The starting design is a 226-residue antibody Fv modelled against a YCII-related domain-containing protein from Dothideomycetes. It sits across a helical stretch of the target and a neighbouring loop. All structures and outcomes here are computed, and none comes from a binding measurement.

Target sequence: MSQKHEWMVILPDNTGALDKRMAVRQQHLSNLKPDADSGFWVLGGAMLEDVPKEGSPLKISGSVMMALASSKEEVLEKIKKDIYAGEGVWDMDKIQIFPFKSAIRSAL

Starting design: VH: QITLKESGPTLVKPTQTLTLTCTFSGFSLSEPQLGVSWIRQPPGKALEWLALIYYTDLKYNNPSLKSRLTVTKDTSKNQVVLTMTNMDPVDTATYYCAREPYGYAMDYWGQGTLVTVSS VL: DIQMTQSPSSLSTSVGDRVTITCRASQGIFRFLAWYQQKPGKAPKLLIYEATRLASGVASRFSGSGSGTDFTFTISSLQPEDVATYFCQQYFDSHETFGQGTKLEIK

Computed backbone of the complex, before any changes:
């Protein structure tokens, strides 16, 4: 039996990717849902350059995700199949994947 | 100060086309990530989302009404226009426009305009 | 489309009471859920976004919780000015939808 491990995934956007990110966001979120429901993705969201300010656009710089998977390769294969990878939202040359061990996990 | 205001006819006859204009200030659709939605509410009933247009001209229409709805924008005038064809008495409602930033809820609403459809 | 079902449809309670309204989505929407307050003759006002976050200027007695399909809106201590209809709304899907509303009255 392969044990599952936590993987922190940092996915910077390509320069100028905001309009592409918006155009395919709905499909990205819909495509993530089966993997979130099955427990593969256990955290996901937009990475920001600054804290949100009500009434102002988000300063989106990429995505941060956390996977529960047996290997780094399994995580990378999921990332490569994401529409954000295929449409050039994410800078695939700057992906960071770290094994991780949670000490604190709280619901929002 | 962010404000939105709906304008257009308050009475239309069945089969006519409704055109409503949302005029807003305090933000612009030249700003990234911003959009404007249209929502309606029949008297005493639930809110129904109609359409959304973003700063990039990316658009979404309510699929149950999609052939009837057109949403356009004029960024220089701070206006968004909703056109709804083939009006029917069941379309009688208060029509609102609202600011809807990307991935956010509708944070600022117009006061609404009641449109009555009757012969 | 994603159906949003609120419960109860109406509620009458006393000033100072805790009020709980629930909203269920027909499929998972993560935390893309908002709560609105609508007073008679007025446009809706955003109270809570992202299921749990208070909009600017909203009193701390309002709160929200939940994710996925089951969401709860709470007024910790009802005030006279809270008489209104409350709506939940999902904005996960490009076809956004509202719950049918919960009318809150003070007895």
């Amino acid at each position: 039996m392969s044990q599952k491990h936590e993987w922190m995934v940092i996915l910077p956007d390509n320069t100028g990717a905001l309009d592409k990110r918006m155009a395919v966001r709905q499909q990205h979120l819909s495509n993530l849902k089966p993997d979130a429901d099955s427990g593969f993705w256990v955290l996901g969201g937009a990475m920001l350059e600054d804290v949100p300010k009500e009434g102002s656009p988000l300063k989106i710089s990429g995505s941060v995700m956390m996977a529960l998977a047996s290997s780094k390769e399994e995580v990378l294969e999921k990332i490569k199949k994401d529409i954000y990878a295929g449409e050039g939202v994410w800078d695939m040359d700057k992906i960071q994947i770290f094994p991780f061990k949670s000490a604190i996990r709280s619901a929002l | 100060q962010i404000t939105l205001k709906e304008s257009g006819p308050t009475l239309v006859k069945p089969t006519q086309t409704l055109t409503l204009t949302c005029t807003f200030s305090g933000f612009s659709l030249s700003e990234p990530q911003l959009g404007v939605s249209w929502i309606r509410q029949p008297p005493g009933k639930a809110l129904e989302w109609l359409a959304l247009i973003y700063y990039t001209d990316l658009k979404y229409n309510n699929p149950s009404l999609k052939s009837r709805l057109t949403v356009t924008k004029d960024t220089s005038k701070n206006q968004v226009v909703l056109t709804m064809t083939n009006m029917d008495p069941v379309d009688t409602a208060t029509y609102y426009c609202a600011r809807e930033p990307y991935g956010y809820a509708m944070d600022y609403w117009g006061q609404g305009t009641l449109v009555t459809v009757s012969s | 489309d994603i159906q949003m079902t609120q419960s109860p449809s109406s509620l009458s309670t006393s000033v100072g009471d805790r009020v709980t309204i629930t909203c269920r989505a027909s499929q998972g929407i993560f935390r893309f859920l908002a709560w609105y307050q609508q007073k008679p003759g007025k446009a809706p006002k955003l109270l809570i976004y992202e299921a749990t976050r208070l909009a600017s200027g909203v009193a701390s007695r309002f709160s929200g919780s939940g994710s996925g399909t089951d969401f709860t809106f709470t007024i910790s201590s009802l005030q006279p000015e809270d008489v209104a209809t409350y709506f939940c709304q999902q904005y996960f899907d490009s076809h956004e939808t509202f719950g049918q509303g919960t009318k809150l009255e003070i007895k």

Numbering runs sequentially along each chain and follows no antibody scheme. Binder residues are marked VH or VL, and unmarked residues belong to the target.

On the helical side, VH Tyr54, Tyr55 and Thr56 gather around target Asp19 and Met22, and VH Tyr102 lies against Met22 and Arg25. VL Phe30, Phe32 and Phe92 cover the target from Arg25 to Ala36, while VL Gln27 and the VL Gly28 backbone hydrogen-bond to Lys33. The loop is met by VH Gln33, VH Arg99 and VL Ser56.

## Design 1: VH position 33

Mutating VH glutamine 33 to glutamate gives a predicted interaction much weaker than that of the parent sequence, the best design so far. The glutamine rests on Leu18 and Pro57 and hydrogen-bonds to the Leu58 backbone. The mutant cannot be placed reliably, possibly because glutamate brings a charge to a nonpolar patch and cannot donate a hydrogen bond.

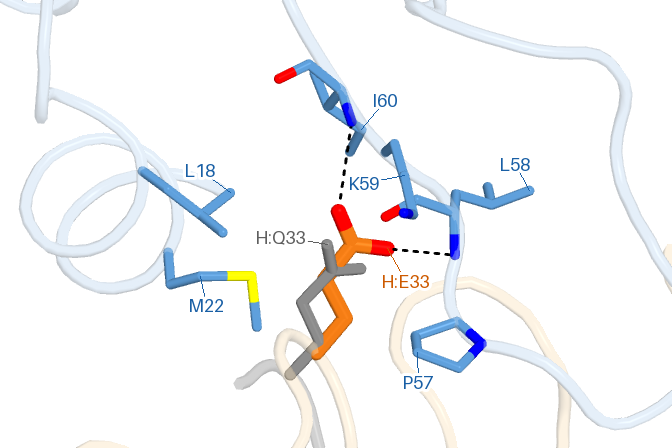
VH glutamine 33 (gray) to glutamate (orange), with target residues including Leu18, Pro57 and Leu58 in blue. Dashes in these pictures mark polar contacts in a single prediction; the text goes by what most predictions agree on, which may be fewer bonds.

## Design 2: VL position 30

Following mutation of VL phenylalanine 30 to tyrosine, the Fv is predicted to bind far more weakly. The phenylalanine lies against Lys33 and Ala36. An added hydroxyl may fit poorly there, but the mutant yields no dependable model to confirm this.

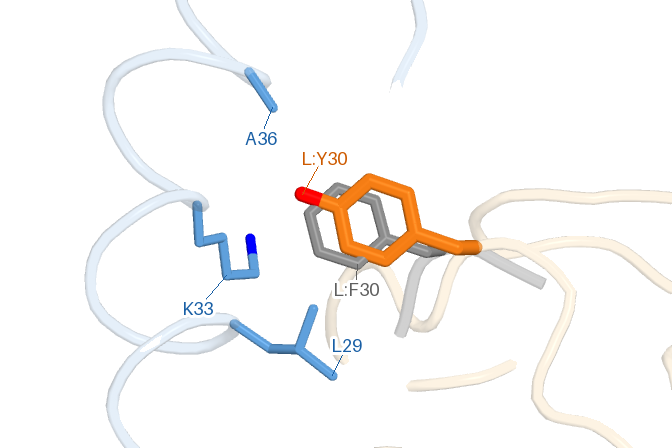
VL phenylalanine 30 to tyrosine, beside Leu29, Lys33 and Ala36.

## Design 3: VL position 55

VL alanine 55 to arginine likely makes a much tighter binder, and this design becomes the parent sequence. Both residues only graze Glu54, while VH Tyr104 gains packing against Leu58. A positive charge near the glutamate may help, though direct contacts do not explain so large a gain.

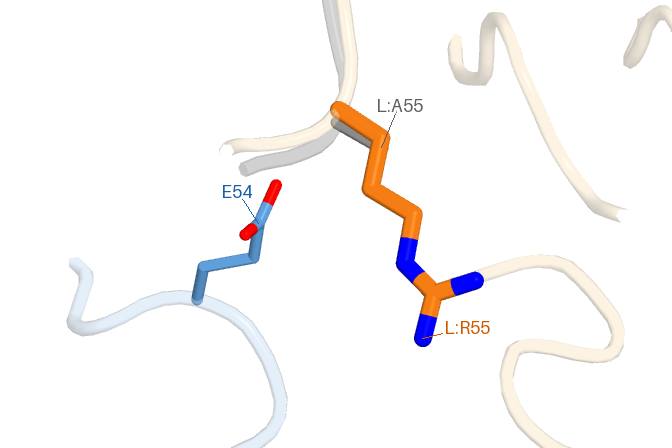
VL alanine 55 to arginine, near Glu54.

## Design 4: VH position 102

With VH tyrosine 102 changed to phenylalanine, the design is expected to be a far inferior binder. The ring stays against Met22 and Arg25 but loses its hydrogen bond to Arg25 and its contact with Ile60. In this parent sequence, the hydroxyl appears to help seat the ring.

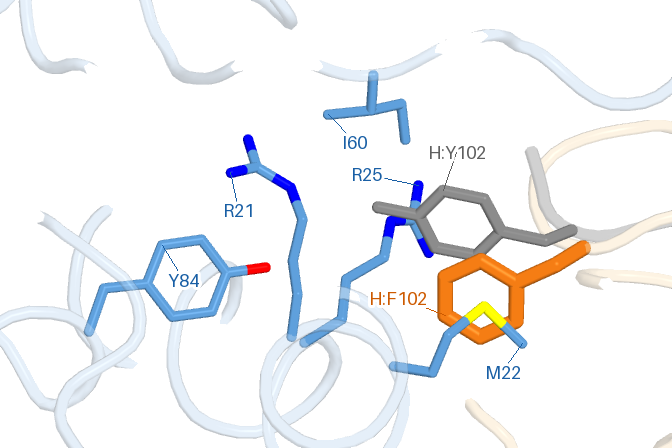
VH tyrosine 102 to phenylalanine, among Met22, Arg25 and Ile60.

## Design 5: VL position 30

With VL phenylalanine 30 mutated to threonine, the modelled interaction loses strength against the parent sequence. Threonine seems too short to reach Lys33 and Ala36, and makes no lasting contact. VL Gln27 also loses its bond to Lys33, and new VH contacts with Met22 and Pro57 evidently do not compensate.

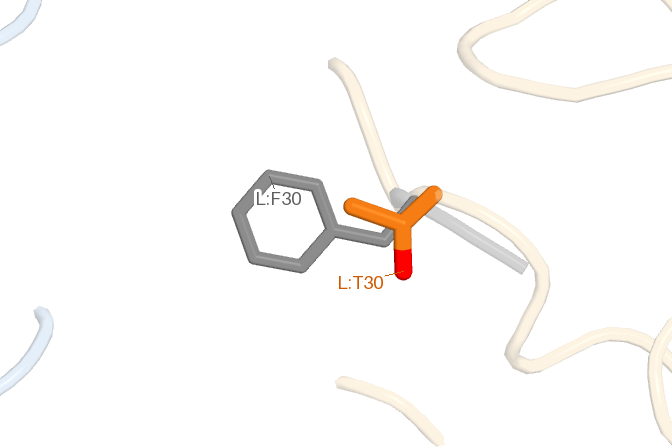
VL phenylalanine 30 to threonine, with the parent overlaid on the new pose and no target residue close enough to draw.

## Design 6: VH position 33 and VL position 30

After VH glutamine 33 to tyrosine and VL phenylalanine 30 to serine, predicted binding is weaker. The tyrosine keeps Leu18, Met22 and Pro57 and reaches Lys59, but gives up both packing and the backbone hydrogen bond at Leu58. The serine lets go of Lys33 and Ala36. Either loss could be responsible.

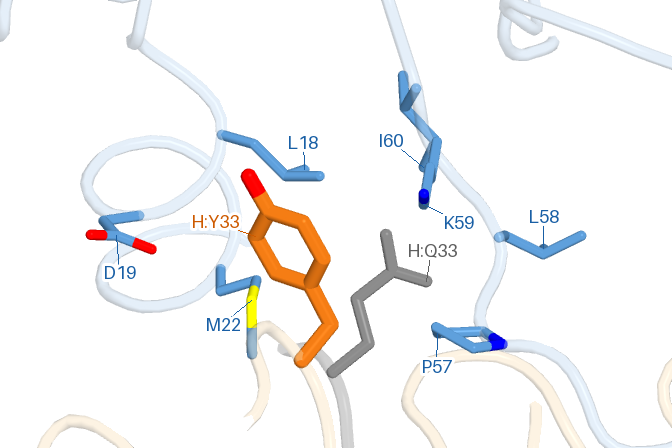
VH glutamine 33 to tyrosine, with Leu18, Met22 and Pro57 through Ile60.

## Design 7: VL position 32

VL phenylalanine 32 to tryptophan likely makes a much looser binder. Phenylalanine packs against Leu29, whereas tryptophan only brushes Arg25. The hydrogen bonds from VL Gln27 and VL Gly28 to Lys33 also disappear. Although VH gains some loop contacts, the larger ring seems to unsettle VL on the helix.

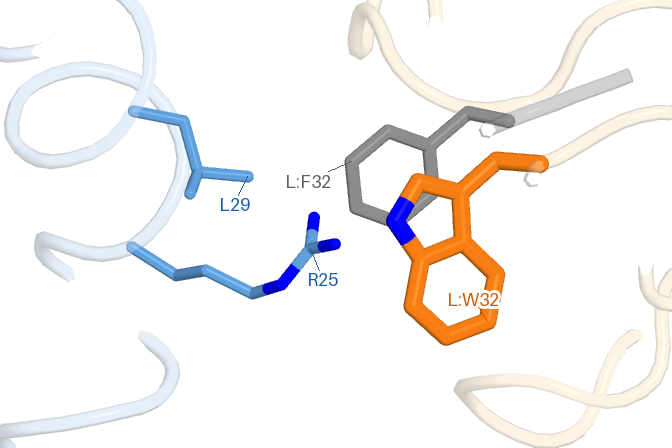
VL phenylalanine 32 to tryptophan, beside Arg25 and Leu29.

## Design 8: VH position 104

With VH tyrosine 104 mutated to phenylalanine, the design is predicted to be an inferior binder. The ring no longer holds against Leu58, and VH Tyr55 loses packing on Asp19, although VL Tyr49 gains a hydrogen bond to Glu54. The hydroxyl may help orient the ring along the loop.

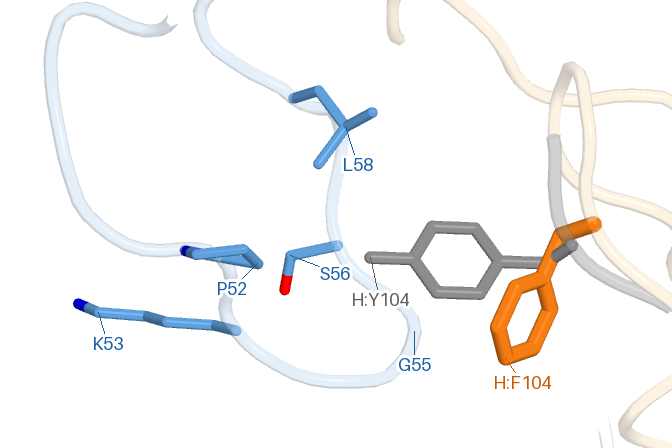
VH tyrosine 104 to phenylalanine, near Lys53, Gly55 and Leu58.

## Design 9: VH position 99 and VL position 49

The computed interaction loses strength with VH arginine 99 to asparagine and VL tyrosine 49 to arginine. The new VL arginine turns a marginal contact with Glu54 into a salt bridge, but the asparagine drops the hydrogen bond to the Gly55 backbone. VH Tyr55 also loses packing on Asp19 and Met22. The effects of the two mutations cannot be separated.

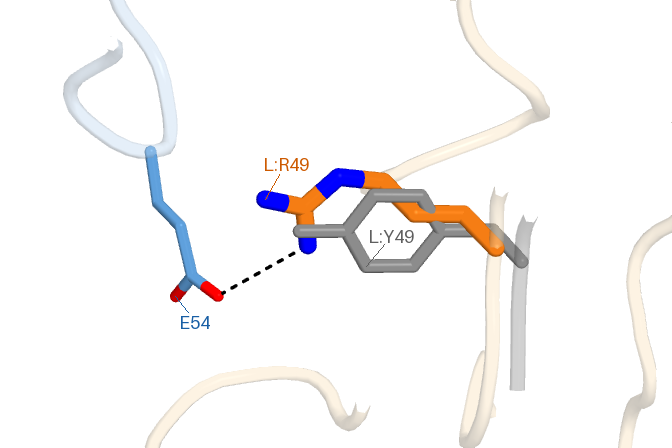
VL tyrosine 49 to arginine, beside Glu54.

## Design 10: VL position 30

Following mutation of VL phenylalanine 30 to glutamate, the Fv is expected to bind more weakly. The glutamate forms no salt bridge with Lys33. It leaves both Lys33 and Ala36 and merely skims Leu108. This spot seems to favor a nonpolar ring against the lysine's hydrocarbon stem over an opposite charge.

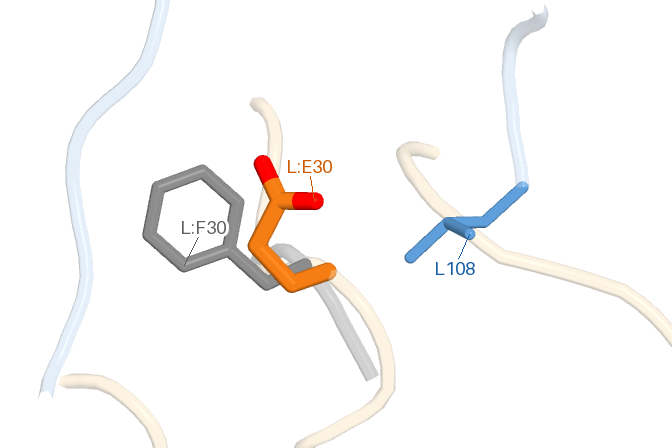
VL phenylalanine 30 to glutamate, near Leu108, with the parent overlaid on the new pose.

## Design 11: VL positions 31 and 92

Together, VL arginine 31 to tryptophan and VL phenylalanine 92 to glutamine likely make a looser binder. The tryptophan loses the arginine's packing against Leu108. The glutamine keeps the backbone hydrogen bond to Gln26 and the packing on Lys33, and trades contact with Leu29 for a hydrogen bond to Lys33.

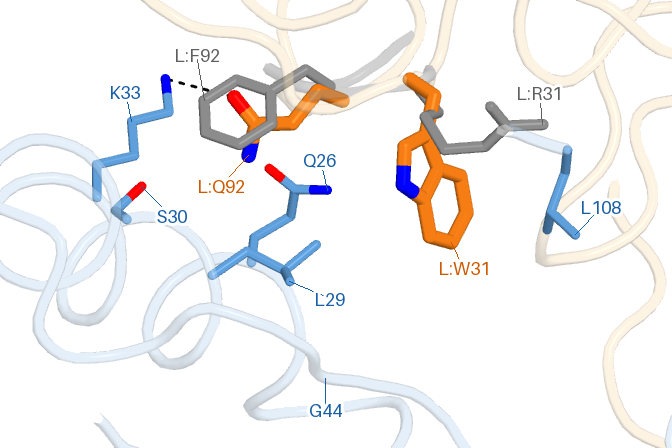
VL arginine 31 to tryptophan and VL phenylalanine 92 to glutamine, with Gln26, Leu29, Lys33 and Leu108.

## Design 12: VL position 31

With VL arginine 31 to tryptophan installed alone, the design is predicted to be a far inferior binder. Leu108 is again released, and the VL Gly28 bond to Lys33 goes too. The tryptophan is thus enough to account for the decline in design 11, where the glutamine may have softened the loss.

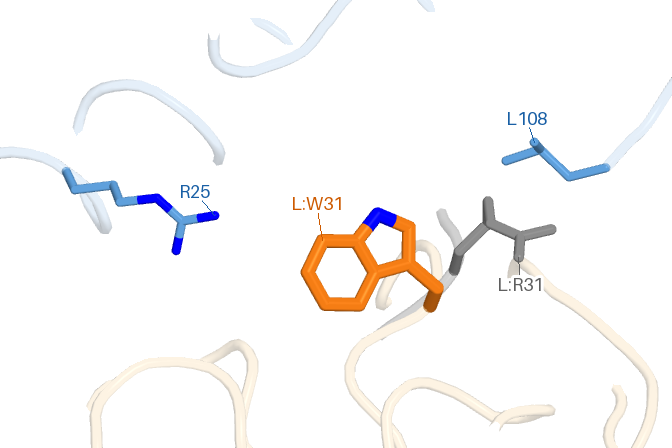
VL arginine 31 to tryptophan, with Arg25 and Leu108.

## Design 13: VL positions 27 and 93

With VL glutamine 27 to tryptophan and VL aspartate 93 to threonine, the modelled interaction weakens. Tryptophan replaces a hydrogen bond to Lys33 with packing, and VL Gly28 loses its bond to the same lysine. VL position 93 hardly meets Gln26 in either form. The lost bonds are a plausible cause, but neither mutation is tested alone.

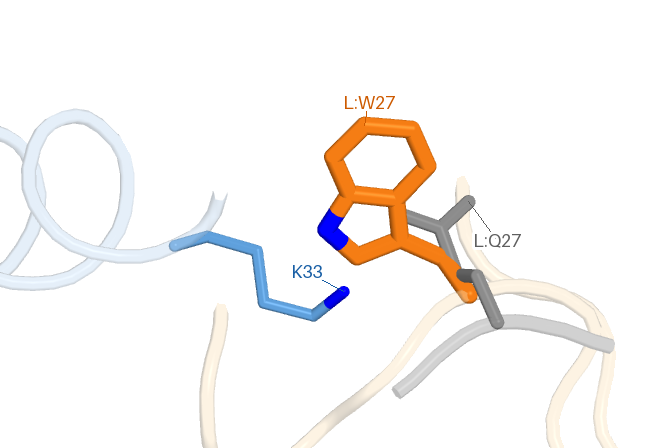
VL glutamine 27 to tryptophan, beside Lys33.

## Design 14: VH position 99

Following mutation of VH arginine 99 to histidine, the Fv is predicted to bind more strongly, and the mutation joins the parent sequence. Histidine gives up the hydrogen bond to the Gly55 backbone, and VH Tyr55 releases Asp19 and Met22. In exchange, VH Glu31 meets Pro57, VH Leu58 meets Met22 and VH Pro101 meets Gly55. The benefit probably comes from this resettling, since histidine itself makes little contact.

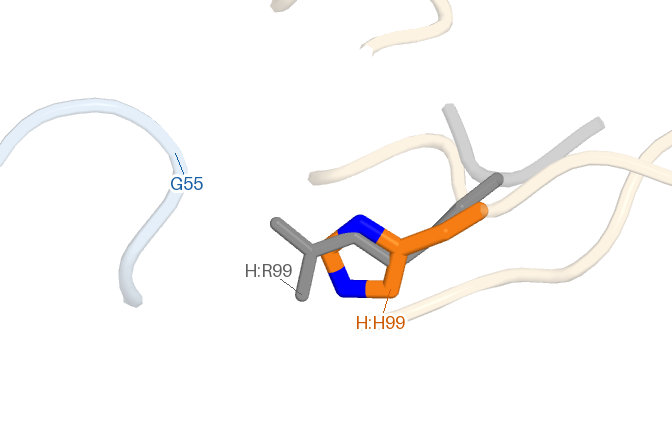
VH arginine 99 to histidine, near Gly55.

## Design 15: VH positions 31 and 99

VH glutamate 31 to threonine, with VH histidine 99 back to arginine, likely leaves binding about as tight as before. Threonine keeps the contact with Pro57. The arginine's bond to Gly55 and the VH Tyr55 contacts return, while VH Leu34 and VH Pro101 lose their loop packing. Threonine may offset the reversion, but the parent sequence stays unchanged.

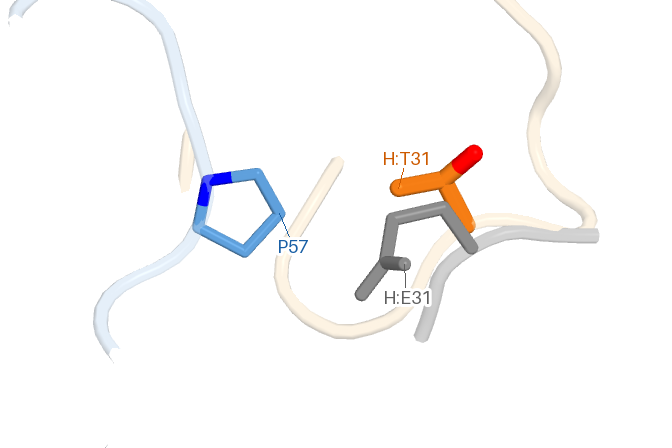
VH glutamate 31 to threonine, beside Pro57.

## Design 16: VH position 31

With VH glutamate 31 changed to alanine, the design is expected to be an inferior binder. Contact with Pro57 fades, VH Pro101 and VH Tyr104 leave Gly55, and VL Tyr49 loses its bond to Glu54. Since threonine retains the Pro57 contact, reach may matter more here than charge.

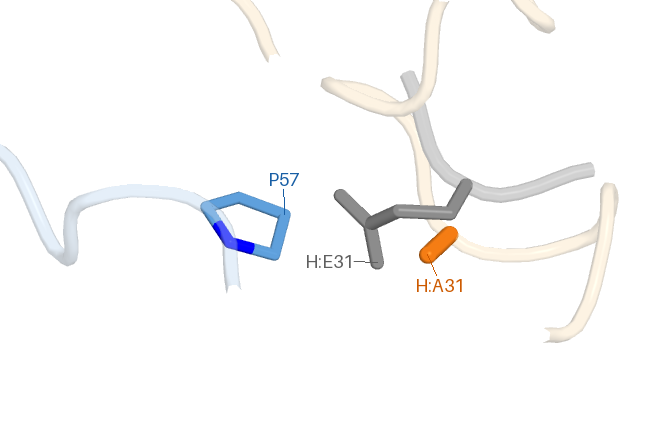
VH glutamate 31 to alanine, near Pro57.

## Design 17: VH position 103 and VL position 94

With VH glycine 103 to glutamate and VL serine 94 to asparagine, the predicted interaction gains strength, and both mutations are carried forward. Where glycine scarcely reaches Arg25, glutamate packs against it and forms a salt bridge. Asparagine keeps the backbone bond to Gln26 and adds packing and a side-chain hydrogen bond. VH Tyr55 also regains Asp19 and Met22. Both mutations suit their polar partners, and neither can be credited alone.

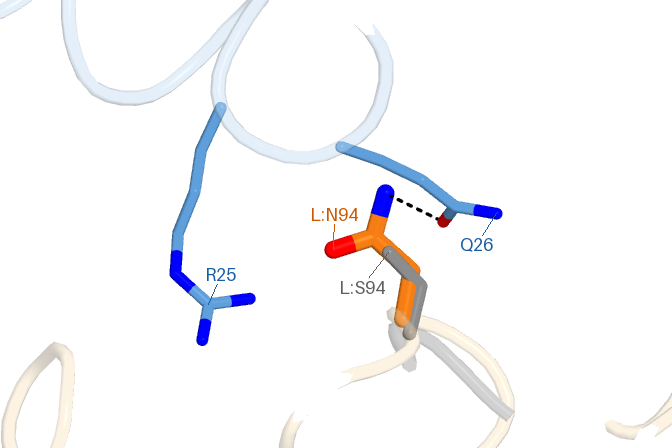
VL serine 94 to asparagine, with Arg25 and Gln26.

## Design 18: VH position 102

Following mutation of VH tyrosine 102 to phenylalanine, the Fv is predicted to bind about as strongly as before, and tyrosine is retained. Both rings contact Met22, Arg25 and Ile60. Unlike in design 4, the tyrosine has no hydrogen bond to lose, perhaps because VH Glu103 now engages Arg25.

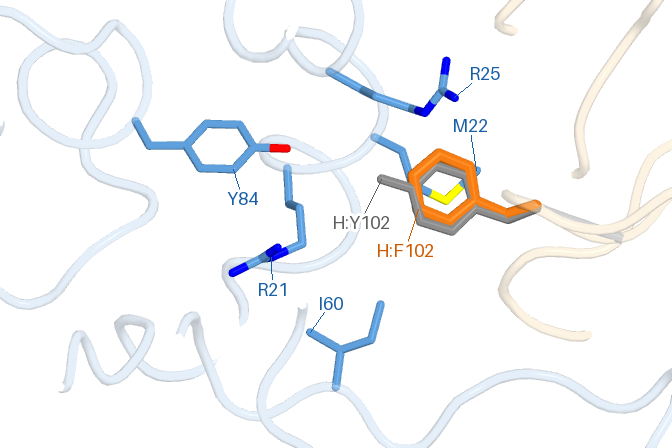
VH tyrosine 102 to phenylalanine, with Arg21, Met22, Arg25, Ile60 and Tyr84.

## The best design and what the target favors

Design 17 is the best overall, with predicted binding far stronger than at the start. It carries VL alanine 55 to arginine, VH arginine 99 to histidine, VH glycine 103 to glutamate and VL serine 94 to asparagine.

Final sequence: VH: QITLKESGPTLVKPTQTLTLTCTFSGFSLSEPQLGVSWIRQPPGKALEWLALIYYTDLKYNNPSLKSRLTVTKDTSKNQVVLTMTNMDPVDTATYYCAHEPYEYAMDYWGQGTLVTVSS VL: DIQMTQSPSSLSTSVGDRVTITCRASQGIFRFLAWYQQKPGKAPKLLIYEATRLRSGVASRFSGSGSGTDFTFTISSLQPEDVATYFCQQYFDNHETFGQGTKLEIK

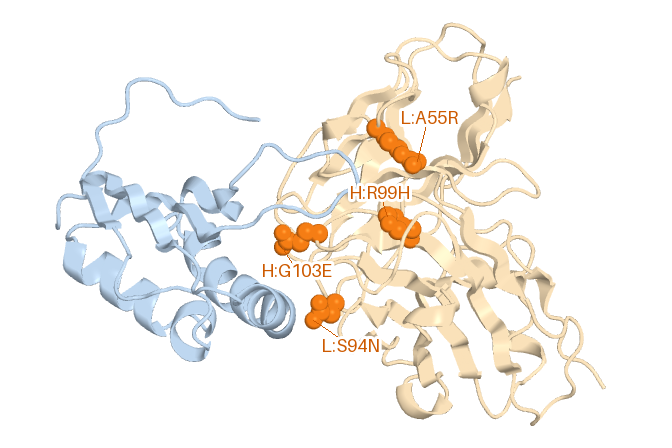
The final complex, with the target in pale blue, the binder in pale orange and side chains that differ from the start as orange spheres.

Along the helical surface, the predictions favor phenylalanine at VL positions 30 and 32, covering Leu29, Lys33 and Ala36, flanked by VL Gln27 bonding to Lys33 and VL Arg31 resting on Leu108. An aromatic ring at VH position 102 spans Met22, Arg25 and Ile60, and its hydroxyl appears dispensable only in the final background. An acid at VH position 103 and an amide at VL position 94 are favored as a pair, facing Arg25 and Gln26.

Along the loop, the models prefer a neutral amide at VH position 33 for the backbone of target Leu58, tyrosine at VH position 104, and glutamate or threonine over alanine at VH position 31. VH His99 and VL Arg55 seem to help indirectly.

The predictions argue against tryptophan at VL positions 31 and 32, a small, charged or hydroxyl-bearing residue at VL position 30, and an acid at VH position 33.